The target is nitrogen fixation protein NifQ from Hyphomicrobiales.

Target sequence, possibly one domain of the protein: MQENRAESQVTAARSSSLDEASPSLASSSTEGRDVGIEFYRLLVGCDPTDADLTDDRDFDRHVLASVLSIAAMDGGPLSEKVGLVEQELDQLRAKYFPSGPVWPVARTTKPGLTYEDEIIMVRDLLLAQRSTEGEVSRWLAAMIARRAMEANHLWEDLGLRQRAELSRLLTRHFAPLAARNTKNMRWKRFIYRTLCEDDGLVMCTTPVCTQCNDFDLCFGEESGESRMAERRREFMRDVEEHVKAASH
Starting binder, a 63-residue minibinder: SKALRRLIYLTRYSAKSYGNIEEFRKVLEKAKKILEKVKEGKRDEEAIEKVIEEQIELLKKYQ

Predicted starting complex, target first:
Amino acid sequence: MQENRAESQVTAARSSSLDEASPSLASSSTEGRDVGIEFYRLLVGCDPTDADLTDDRDFDRHVLASVLSIAAMDGGPLSEKVGLVEQELDQLRAKYFPSGPVWPVARTTKPGLTYEDEIIMVRDLLLAQRSTEGEVSRWLAAMIARRAMEANHLWEDLGLRQRAELSRLLTRHFAPLAARNTKNMRWKRFIYRTLCEDDGLVMCTTPVCTQCNDFDLCFGEESGESRMAERRREFMRDVEEHVKAASH
Amino acid sequence: SKALRRLIYLTRYSAKSYGNIEEFRKVLEKAKKILEKVKEGKRDEEAIEKVIEEQIELLKKYQ
């Protein structure tokens, strides 16, 4: 009885041996960096160091893949680590990584995202300074804001290869903001100084702003902001010329 | 509130710019404790504004 079952179970045993579940990134992710590099390869098809970034669309794919990959190394739901809701990640995948396999990353079961106030503040600054059309700069605004909460240099926490790639990213997608970094500050420092200044904190404490010869700061109170704005334009032009002359 | 928003921005800027300077470390620890209390629902607006002013005075000294 059940003798045909013996041959059937032998067949079933072979079938089940072909049914290896791919290990989740979580099960092999104790090696951290391997998770990120493997996810980048899945997204882009090469190592990050081999990516050809000549074309802006290839650069945008590289940036998106880099942020997704560094965030995947953190573990937990990817959406929480990149600052995009699951629907936005699905849209991003459909547009920039459409032919790839299902992403081997955790998904959140929570509705939506709870953003810290700091993330919202940085995101809204970036959204107000967009210089490209479409969804990428909107996604990047949220992703940059979320990754800016991490401890390292911003380009590192975006998974980029070097600071120059962050400068290219900001100049391409957030050109008005990037143009304001005239002193080439580190990008996180610049972003938070910009938020302070845009919120009305008085951040200019240089001797030129408080000094002696500066008639606009001393006399600008006759009509309030208008006098200060007028002299500030002349002052900035004169400072730039004097700095150039002094450096020779 | 405006004061809380300003404390957040300024504390991040100060930490990124001057976090290695001992005087800033001391005031940044005050700011962190205040921000932690706000997360616990214990908001002290006078303390918030005072630590903002302390950071601004240090910035005048080091900028």
């Amino acid at each position: 009885m059940q003798e045909n079952r013996a041959e059937s179970q032998v067949t079933a045993a072979r079938s089940s041996s072909l049914d290896e579940a791919s290990p989740s990134l979580a099960s092999s992710s104790t090696e951290g960096r391997d998770v990120g590099i493997e996810f980048y390869r899945l997204l882009v098809g090469c190592d990050p160091t081999d990516a050809d970034l000549t074309d802006d669309r290839d650069f945008d794919r590289h940036v998106l893949a880099s942020v997704l990959s560094i965030a995947a190394m953190d573990g937990g739901p990817l959406s929480e680590k990149v600052g995009l809701v699951e629907q936005e990640l699905d849209q991003l995948r459909a547009k920039y990584f459409p032919s790839g396999p299902v992403w081997p990353v955790a998904r959140t079961t929570k509705p939506g995202l709870t953003y810290e106030d700091e993330i919202i503040m940085v995101r809204d600054l970036l959204l107000a300074q967009r210089s490209t059309e479409g969804e990428v700069s909107r996604w990047l605004a949220a992703m940059i804001a979320r990754r800016a909460m991490e401890a390292n240099h911003l380009w590192e926490d975006l998974g980029l290869r070097q600071r120059a790639e962050l400068s290219r990213l900001l100049t391409r997608h957030f050109a008005p903001l990037a143009a304001r970094n005239t002193k080439n500050m580190r990008w996180k420092r610049f972003i938070y100084r910009t938020l302070c200044e845009d919120d009305g904190l008085v951040m200019c404490t240089t001797p030129v702003c408080t000094q002696c010869n500066d008639f606009d700061l001393c006399f600008g109170e006759e009509s309030g902001e208008s006098r200060m704005a007028e002299r500030r334009r002349e002052f900035m032009r004169d400072v730039e010329e004097h700095v150039k002359a002094a450096s020779h | 509130s405006k004061a809380l928003r300003r404390l957040i921005y300024l504390t991040r800027y100060s930490a990124k710019s001057y976090g290695n300077i001992e005087e800033f470390r001391k005031v940044l620890e005050k700011a962190k404790k205040i921000l932690e209390k706000v997360k616990e629902g214990k908001r002290d607006e006078e303390a918030i504004e005072k630590v903002i002013e302390e950071q601004i005075e240090l910035l005048k000294k080091y900028q």

The structures, and every change in binding described here, were computed by a model that scores predicted interfaces; none was measured.

The starting design was the first incumbent, and the first mutant carried p.Arg5Gln, a substitution on the binder's first helix. It was expected to reduce affinity. Arg5 had packed against the target's Met121 and formed a salt bridge with the target's Asp199. The model gave no reliable placement for Gln5, so its new contacts could not be read. Glutamine carries no charge, so losing the pairing with Asp199 probably contributed in this setting. The starting design remained the incumbent.

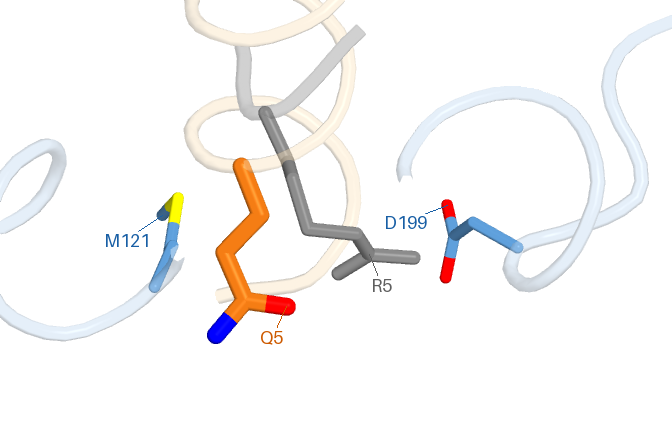
Close-up of p.Arg5Gln with the old side chain in gray, the new one in orange and target residues Met121 and Asp199 in blue. Throughout, dashed lines are the polar contacts of just the one model drawn; the text follows the consensus of the predictions, so the two can differ.

The next mutant carried p.Arg6Met, one position along the same helix. This substitution was expected to reduce affinity greatly. Arg6 had formed a salt bridge with target Asp199, hydrogen-bonded to that residue's backbone and packed against target Leu201. Methionine could still offer a greasy surface to Leu201, but it cannot pair with a negative charge, which may be why the prediction fell so far. Its own pose was too uncertain to interpret. The incumbent stayed in place.

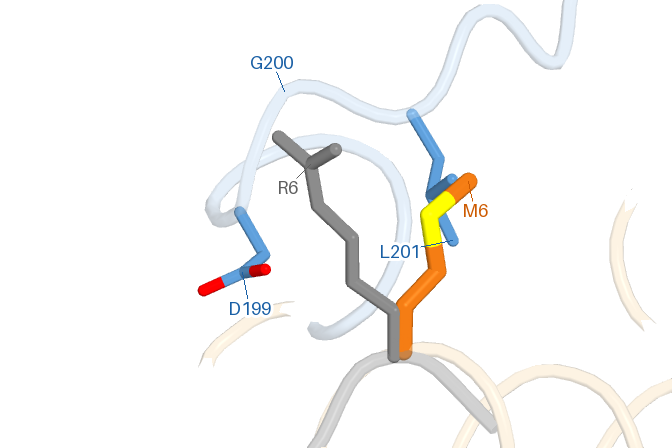
Close-up of p.Arg6Met, laid onto the earlier design's pose, with target residues Asp199, Gly200 and Leu201.

Two substitutions came together in the following mutant, p.Arg6Ile and p.Tyr13Glu, both on the first helix. The pair was expected to reduce affinity strongly. Arg6 had the Asp199 contacts just described, while Tyr13 had packed on the target's Arg189, Tyr192, Arg193 and Met203 and hydrogen-bonded to Arg193. Neither replacement was placed with confidence. Isoleucine removed a charge that suited Asp199, and glutamate removed an aromatic ring; either loss could have mattered, and the pair cannot say which weighed more. The incumbent was unchanged.

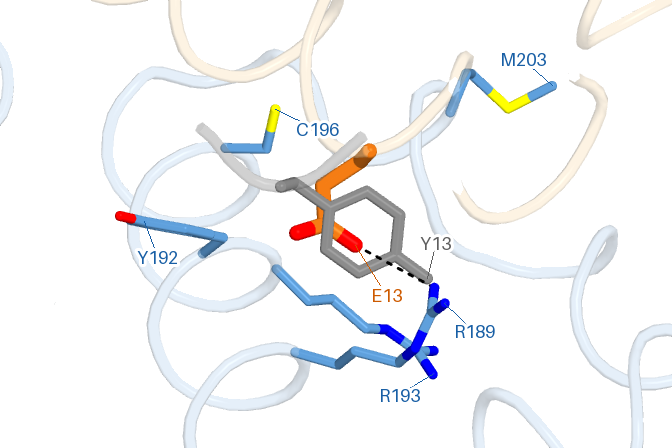
Close-up of p.Tyr13Glu with target residues Arg189, Tyr192, Arg193, Cys196 and Met203.

p.Tyr9Trp was tried next, again on the first helix, and it too was expected to reduce affinity by a wide margin. Tyr9 had sat against the target's Met121, Leu195, Cys196 and Asp199. Tryptophan is also aromatic but larger, so the pocket may have had no room for the extra bulk. That remains a guess, because the model could not settle the position of Trp9. The starting design was kept.

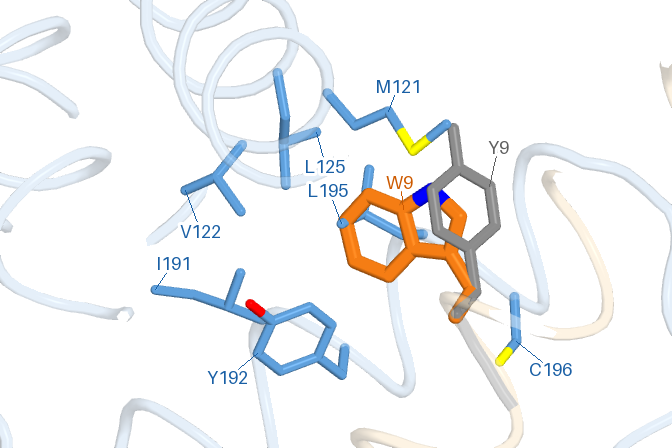
Close-up of p.Tyr9Trp, laid onto the earlier design's pose, with target residues including Met121, Tyr192, Leu195 and Cys196.

Position 9 changed again in a mutant combining p.Arg5Gln with p.Tyr9Ile. Together they were expected to enhance affinity, and this mutant became the incumbent. Gln5 kept the packing on target Met121 but gave up the salt bridge with Asp199. Ile9 packed on the target's Met121, Tyr192, Leu195 and Cys196, gaining Tyr192 and leaving Asp199. A compact, greasy side chain plausibly suits this mostly apolar patch. Because p.Arg5Gln alone had been predicted to weaken binding beside Tyr9, the gain belongs to the combination, and Ile9 was not tested by itself.

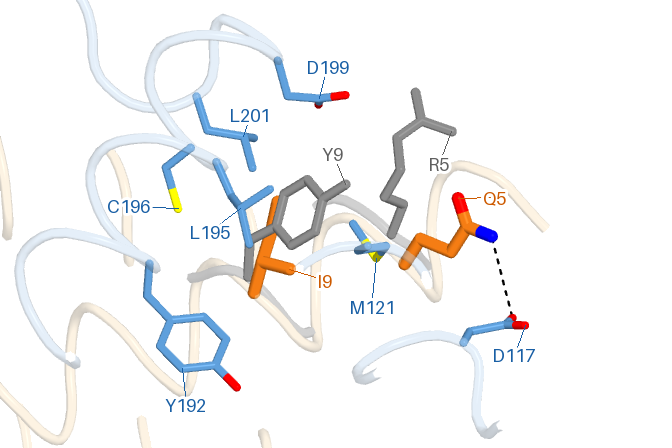
Close-up of p.Arg5Gln and p.Tyr9Ile with target residues including Met121, Tyr192, Leu195, Cys196 and Asp199.

p.Lys32Asp lay on the binder's second helix, away from the target. It was expected to enhance affinity, and the mutant was carried forward as the new incumbent. Neither Lys32 nor Asp32 held a steady contact with the target, although the predicted pose shifted. The substitution reversed a charge, but the contacts do not explain why that helped.

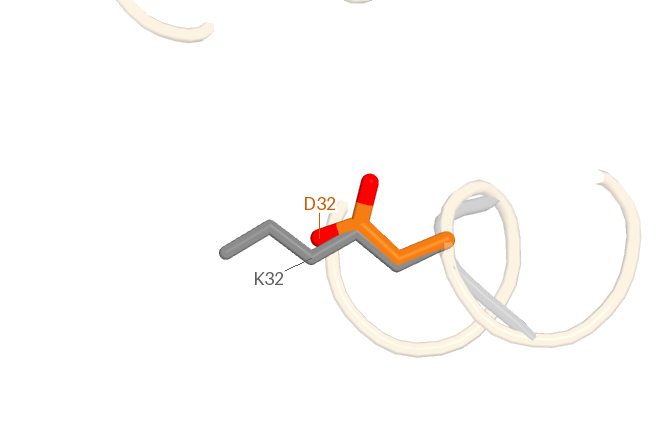
Close-up of p.Lys32Asp, with the old binder laid onto the new pose and no target residue close enough to be drawn.

The next mutant paired p.Tyr13Gln, on the first helix, with p.Leu59Tyr, on the third. It was expected to reduce affinity severely. In the incumbent, Tyr13 packed on the target's Arg189, Tyr192, Arg193, Cys196 and Val202 and hydrogen-bonded to Arg193; Leu59 made only slight contact with target Val202. Glutamine is polar but has no aromatic ring, a likely handicap where Tyr13 had covered so many residues. Neither new side chain had a dependable pose, and the two effects were not separated. The incumbent held.

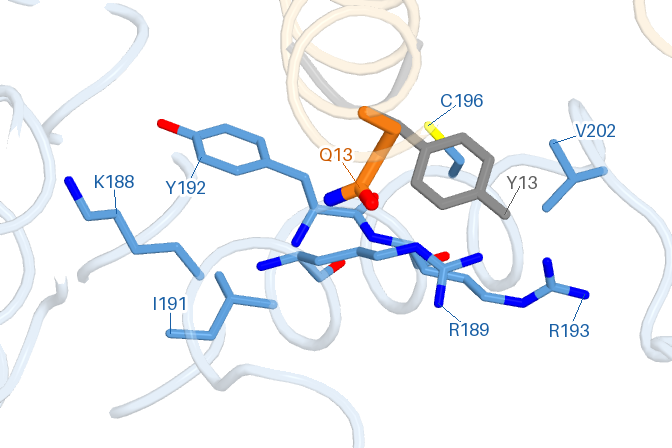
Close-up of p.Tyr13Gln, laid onto the earlier design's pose, with target residues including Arg189, Tyr192, Arg193, Cys196 and Val202.

With p.Ile9Lys, a charge entered the patch that Ile9 had filled. The substitution was expected to reduce affinity greatly. Ile9 had packed on the target's Met121, Tyr192, Leu195, Cys196 and Leu201; Lys9 kept only Met121 and Leu195, and added packing and a salt bridge with Asp199. The pose shifted, binder Lys2 lost its own salt bridge with Asp199, and binder Tyr13 gained packing on target Met203. One charge pair seems to have replaced another while greasy contact was lost, a poor exchange in a largely apolar spot. The incumbent was retained.

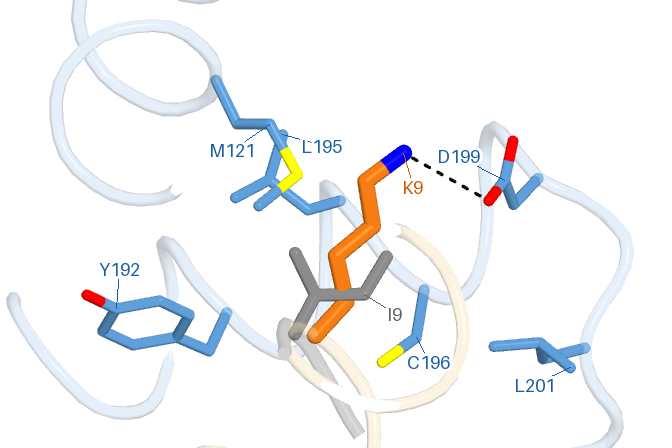
Close-up of p.Ile9Lys with target residues Met121, Tyr192, Leu195, Cys196, Asp199 and Leu201.

p.Lys2Ser and p.Ser17Ala, near opposite ends of the first helix, were tested together and were expected to reduce affinity by a large amount. Lys2 had formed a salt bridge with target Asp199, whereas Ser2 found no steady partner. Ser17 had packed on and hydrogen-bonded to target Arg189, which Ala17 only grazed. As the pose moved, binder Ser1 gained a hydrogen bond to Asp199 and binder Ile9 lost its packing on target Tyr192. Both substitutions removed a polar interaction, a reasonable explanation for the drop, but their shares are unknown. The incumbent did not change.

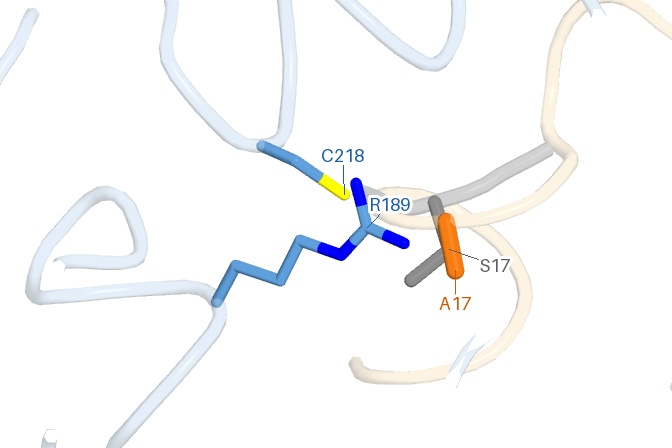
Close-up of p.Ser17Ala with target residues Arg189 and Cys218.

p.Gln5Arg restored the original residue at position 5, now beside Ile9. It was expected to reduce affinity. Arg5 packed on target Met121, as Gln5 had, and regained a salt bridge with target Asp199. Meanwhile binder Lys2 lost its salt bridge with that same aspartate, and binder Ile9 lost contact with target Tyr192. Two positive side chains may have competed for one negative partner, leaving no net gain. Gln5 therefore stayed in the incumbent.

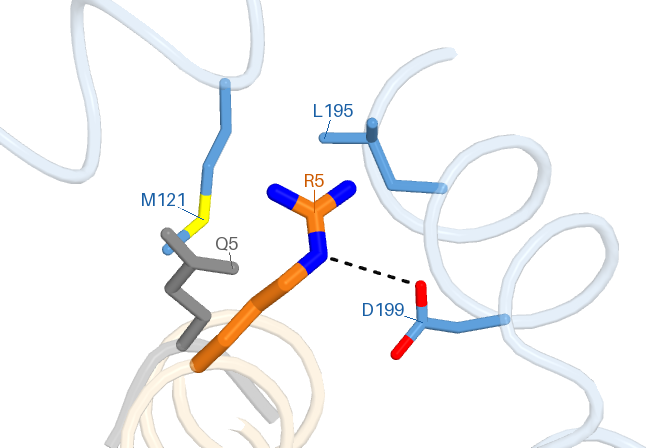
Close-up of p.Gln5Arg with target residues Met121, Leu195 and Asp199.

The next mutant joined p.Ile56Met, on the third helix, with p.Gln63Arg, at the binder's last residue. The pair was expected to reduce affinity markedly. Ile56 had lightly touched target Leu201, and Met56 packed on it. Gln63 had brushed the target's Arg193, Val202 and Val208; Arg63 packed on Met203, hydrogen-bonded to that residue's backbone, and made a hydrogen bond to Asn213 through its own backbone. Elsewhere, Ile8 gained target Asp117, Arg12 a hydrogen bond to the backbone of target Met149, and Tyr13 target Met203. However, binder Lys2 and Arg6 both lost their salt bridges with Asp199, and Ile9 lost Leu201. Those lost charge pairs may have outweighed the new contacts. The incumbent stood.

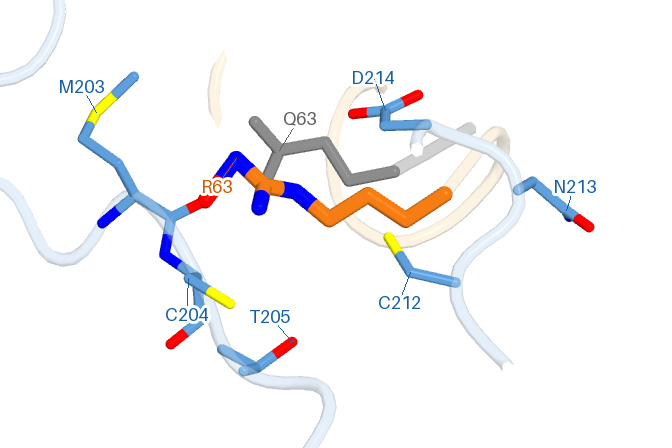
Close-up of p.Gln63Arg, with the old binder laid onto the new pose and target residues including Met203, Thr205, Asn213 and Asp214.

p.Lys16Trp changed a first-helix residue that packed on the target's Lys188, Arg189 and Tyr192, with its positive charge close to that of Lys188. The substitution was expected to reduce affinity. Trp16 removed the like charge and still packed on Lys188 and Arg189, but it lost Tyr192 as the pose shifted. Its bulk may have been hard to accommodate. Lys16 remained in the incumbent.

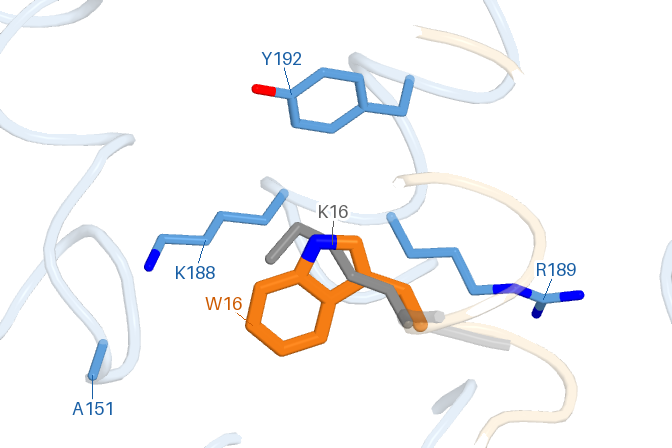
Close-up of p.Lys16Trp with target residues Ala151, Lys188, Arg189 and Tyr192.

p.Ser17Asp was combined with p.Lys39Gln, the latter on the second helix. This mutant was expected to reduce affinity strongly. Asp17 exchanged the hydrogen bond and packing of Ser17 on target Arg189 for a salt bridge with the same residue. Position 39 made only glancing contact, with target Thr114 before and with Gly112, Leu113 and Thr114 after. The pose shifted, costing binder Lys2 its salt bridge with Asp199 and binder Ile9 its packing on Tyr192. The new charge pair apparently did not repay those losses, though the two substitutions were not separated. The incumbent was kept.

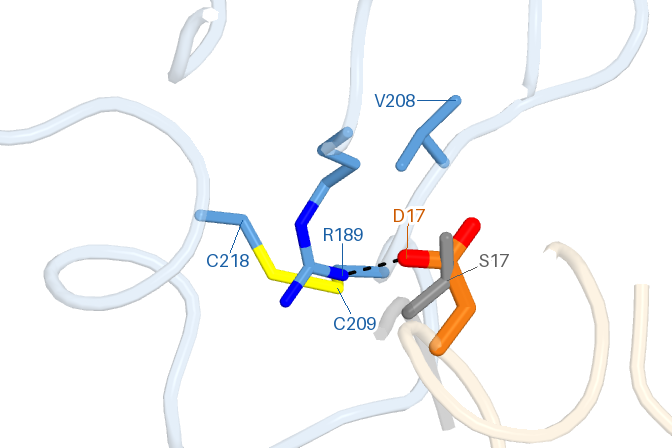
Close-up of p.Ser17Asp with target residues Arg189, Val208, Cys209 and Cys218.

p.Asn20Val fell in the loop after the first helix, and it was expected to reduce affinity greatly. Asn20 had made only faint contact with the target's Asp214 and Leu217. Valine cannot hydrogen-bond through its side chain, which may count against it near an aspartate, but such light contacts do not account for so large a change. Val20 had no trustworthy placement, and the incumbent stayed.

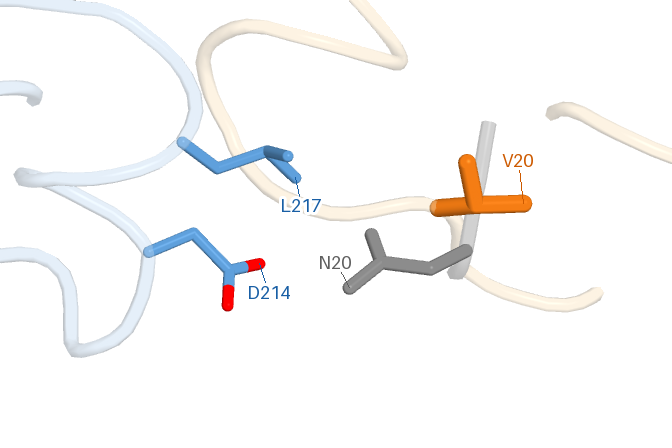
Close-up of p.Asn20Val, laid onto the earlier design's pose, with target residues Asp214 and Leu217.

p.Gln5Tyr and p.Ser17Gln were then introduced together, and they were expected to reduce affinity heavily. Tyr5 packed on target Asp117 instead of Met121, which Gln5 had covered. Gln17 merely skimmed target Arg189, without the hydrogen bond and packing of Ser17. The binder adopted a different pose altogether, perhaps because the larger side chains did not fit the old one. Neither substitution can be blamed separately, and the incumbent remained.

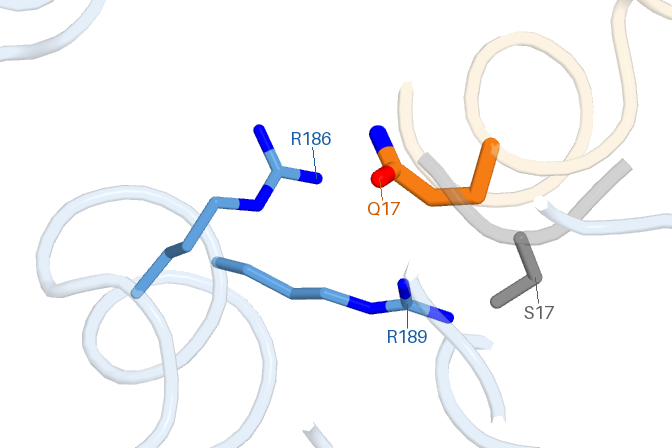
Close-up of p.Ser17Gln, with the old binder laid onto the new pose and target residues Arg186 and Arg189.

p.Lys16Leu returned to position 16 with an uncharged, aliphatic side chain. It was expected to enhance affinity greatly, and the mutant became the incumbent. Leu16 packed on the target's Lys188, Arg189 and Tyr192, the same three residues Lys16 had touched, while the pose shifted. Removing a positive charge from beside Lys188 without losing any of those contacts is the likeliest reason.

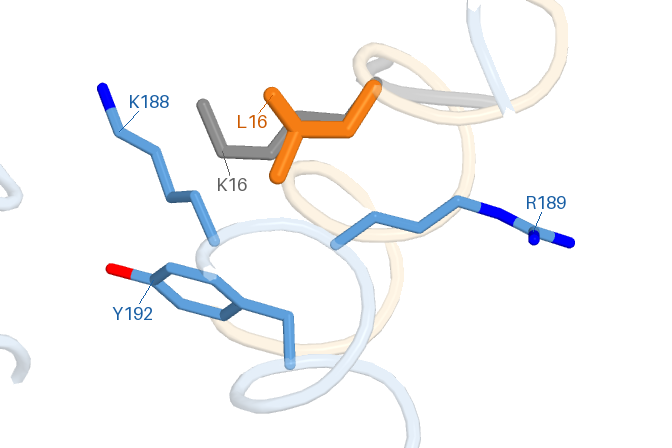
Close-up of p.Lys16Leu with target residues Lys188, Arg189 and Tyr192.

p.Gln5Arg reappeared alongside p.Tyr13Asn, and the pair was expected to reduce affinity severely. Arg5 packed on target Met121, as Gln5 had, but this time formed no salt bridge. Tyr13 had hydrogen-bonded to the target's Arg189 and Arg193 and packed on both, as well as on Tyr192 and Cys196; Asn13 kept only Cys196. With the pose shifted, binder Lys2 lost its salt bridge with Asp199, Leu10 its packing on Cys196, and Ser17 its hydrogen bond to Arg189. The small asparagine probably could not replace the tyrosine ring, though Arg5 may have contributed. The incumbent was not displaced.

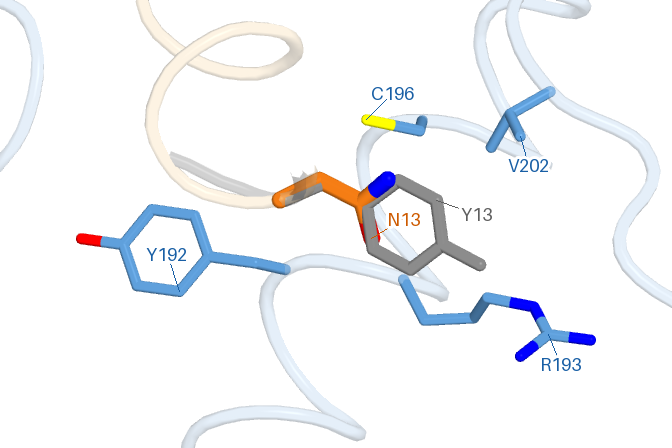
Close-up of p.Tyr13Asn, with the old binder laid onto the new pose and target residues Tyr192, Arg193, Cys196 and Val202.

The overall best was therefore the p.Lys16Leu mutant, which also carried p.Arg5Gln, p.Tyr9Ile and p.Lys32Asp. Its affinity was predicted to be far better than that of the starting design, and its interface was modelled with confidence.

Best design: SKALQRLIILTRYSALSYGNIEEFRKVLEKADKILEKVKEGKRDEEAIEKVIEEQIELLKKYQ

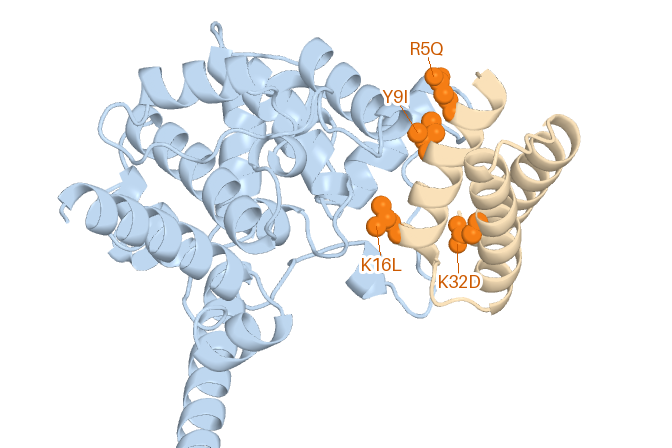
The whole final complex, with the target in pale blue, the binder in pale orange and the side chains that differ from the start as orange spheres.

The predictions favor a binder whose first helix carries nearly the whole interface. Around target Asp199 they favor positive charge. Arg6 is the best supported, since methionine alone was costly and isoleucine did no better in a pair. Lys2 also bridges Asp199, and that bridge was missing from several weaker mutants, but Lys2 itself was changed only together with Ser17. A third positive charge at position 5 was not favored once Ile9 was present; Gln5, resting on Met121, was preferred there, although Arg5 was preferred beside Tyr9.

Position 9 faces Met121, Tyr192, Leu195, Cys196 and Leu201 and favors a compact aliphatic residue. Tryptophan and lysine both did badly there, while the advantage of isoleucine over tyrosine was seen only with p.Arg5Gln. Position 16, beside Lys188, favors leucine: lysine brings a like charge, and tryptophan loses Tyr192.

Position 13 appears to need tyrosine, which offers both a ring and a hydrogen-bonding group to the Arg189, Tyr192 and Arg193 surface. Glutamate, glutamine and asparagine all accompanied large predicted losses, though always with a second substitution. Ser17 is likewise best kept for Arg189, since alanine, aspartate and glutamine all fared poorly, again only in pairs. Asn20, which hydrogen-bonds to Asp214 in the final model, should not become valine.

Arg12, paired with Glu118, and the greasy Ile8 and Leu10 also contribute contacts, but they were never varied. Asp32 is worth keeping on the strength of its prediction, even though its benefit is unexplained. Above all, the predictions advise against putting charge into the greasy patch, adding bulk at positions 9 or 16, or accepting a new contact that costs the salt bridges to Asp199.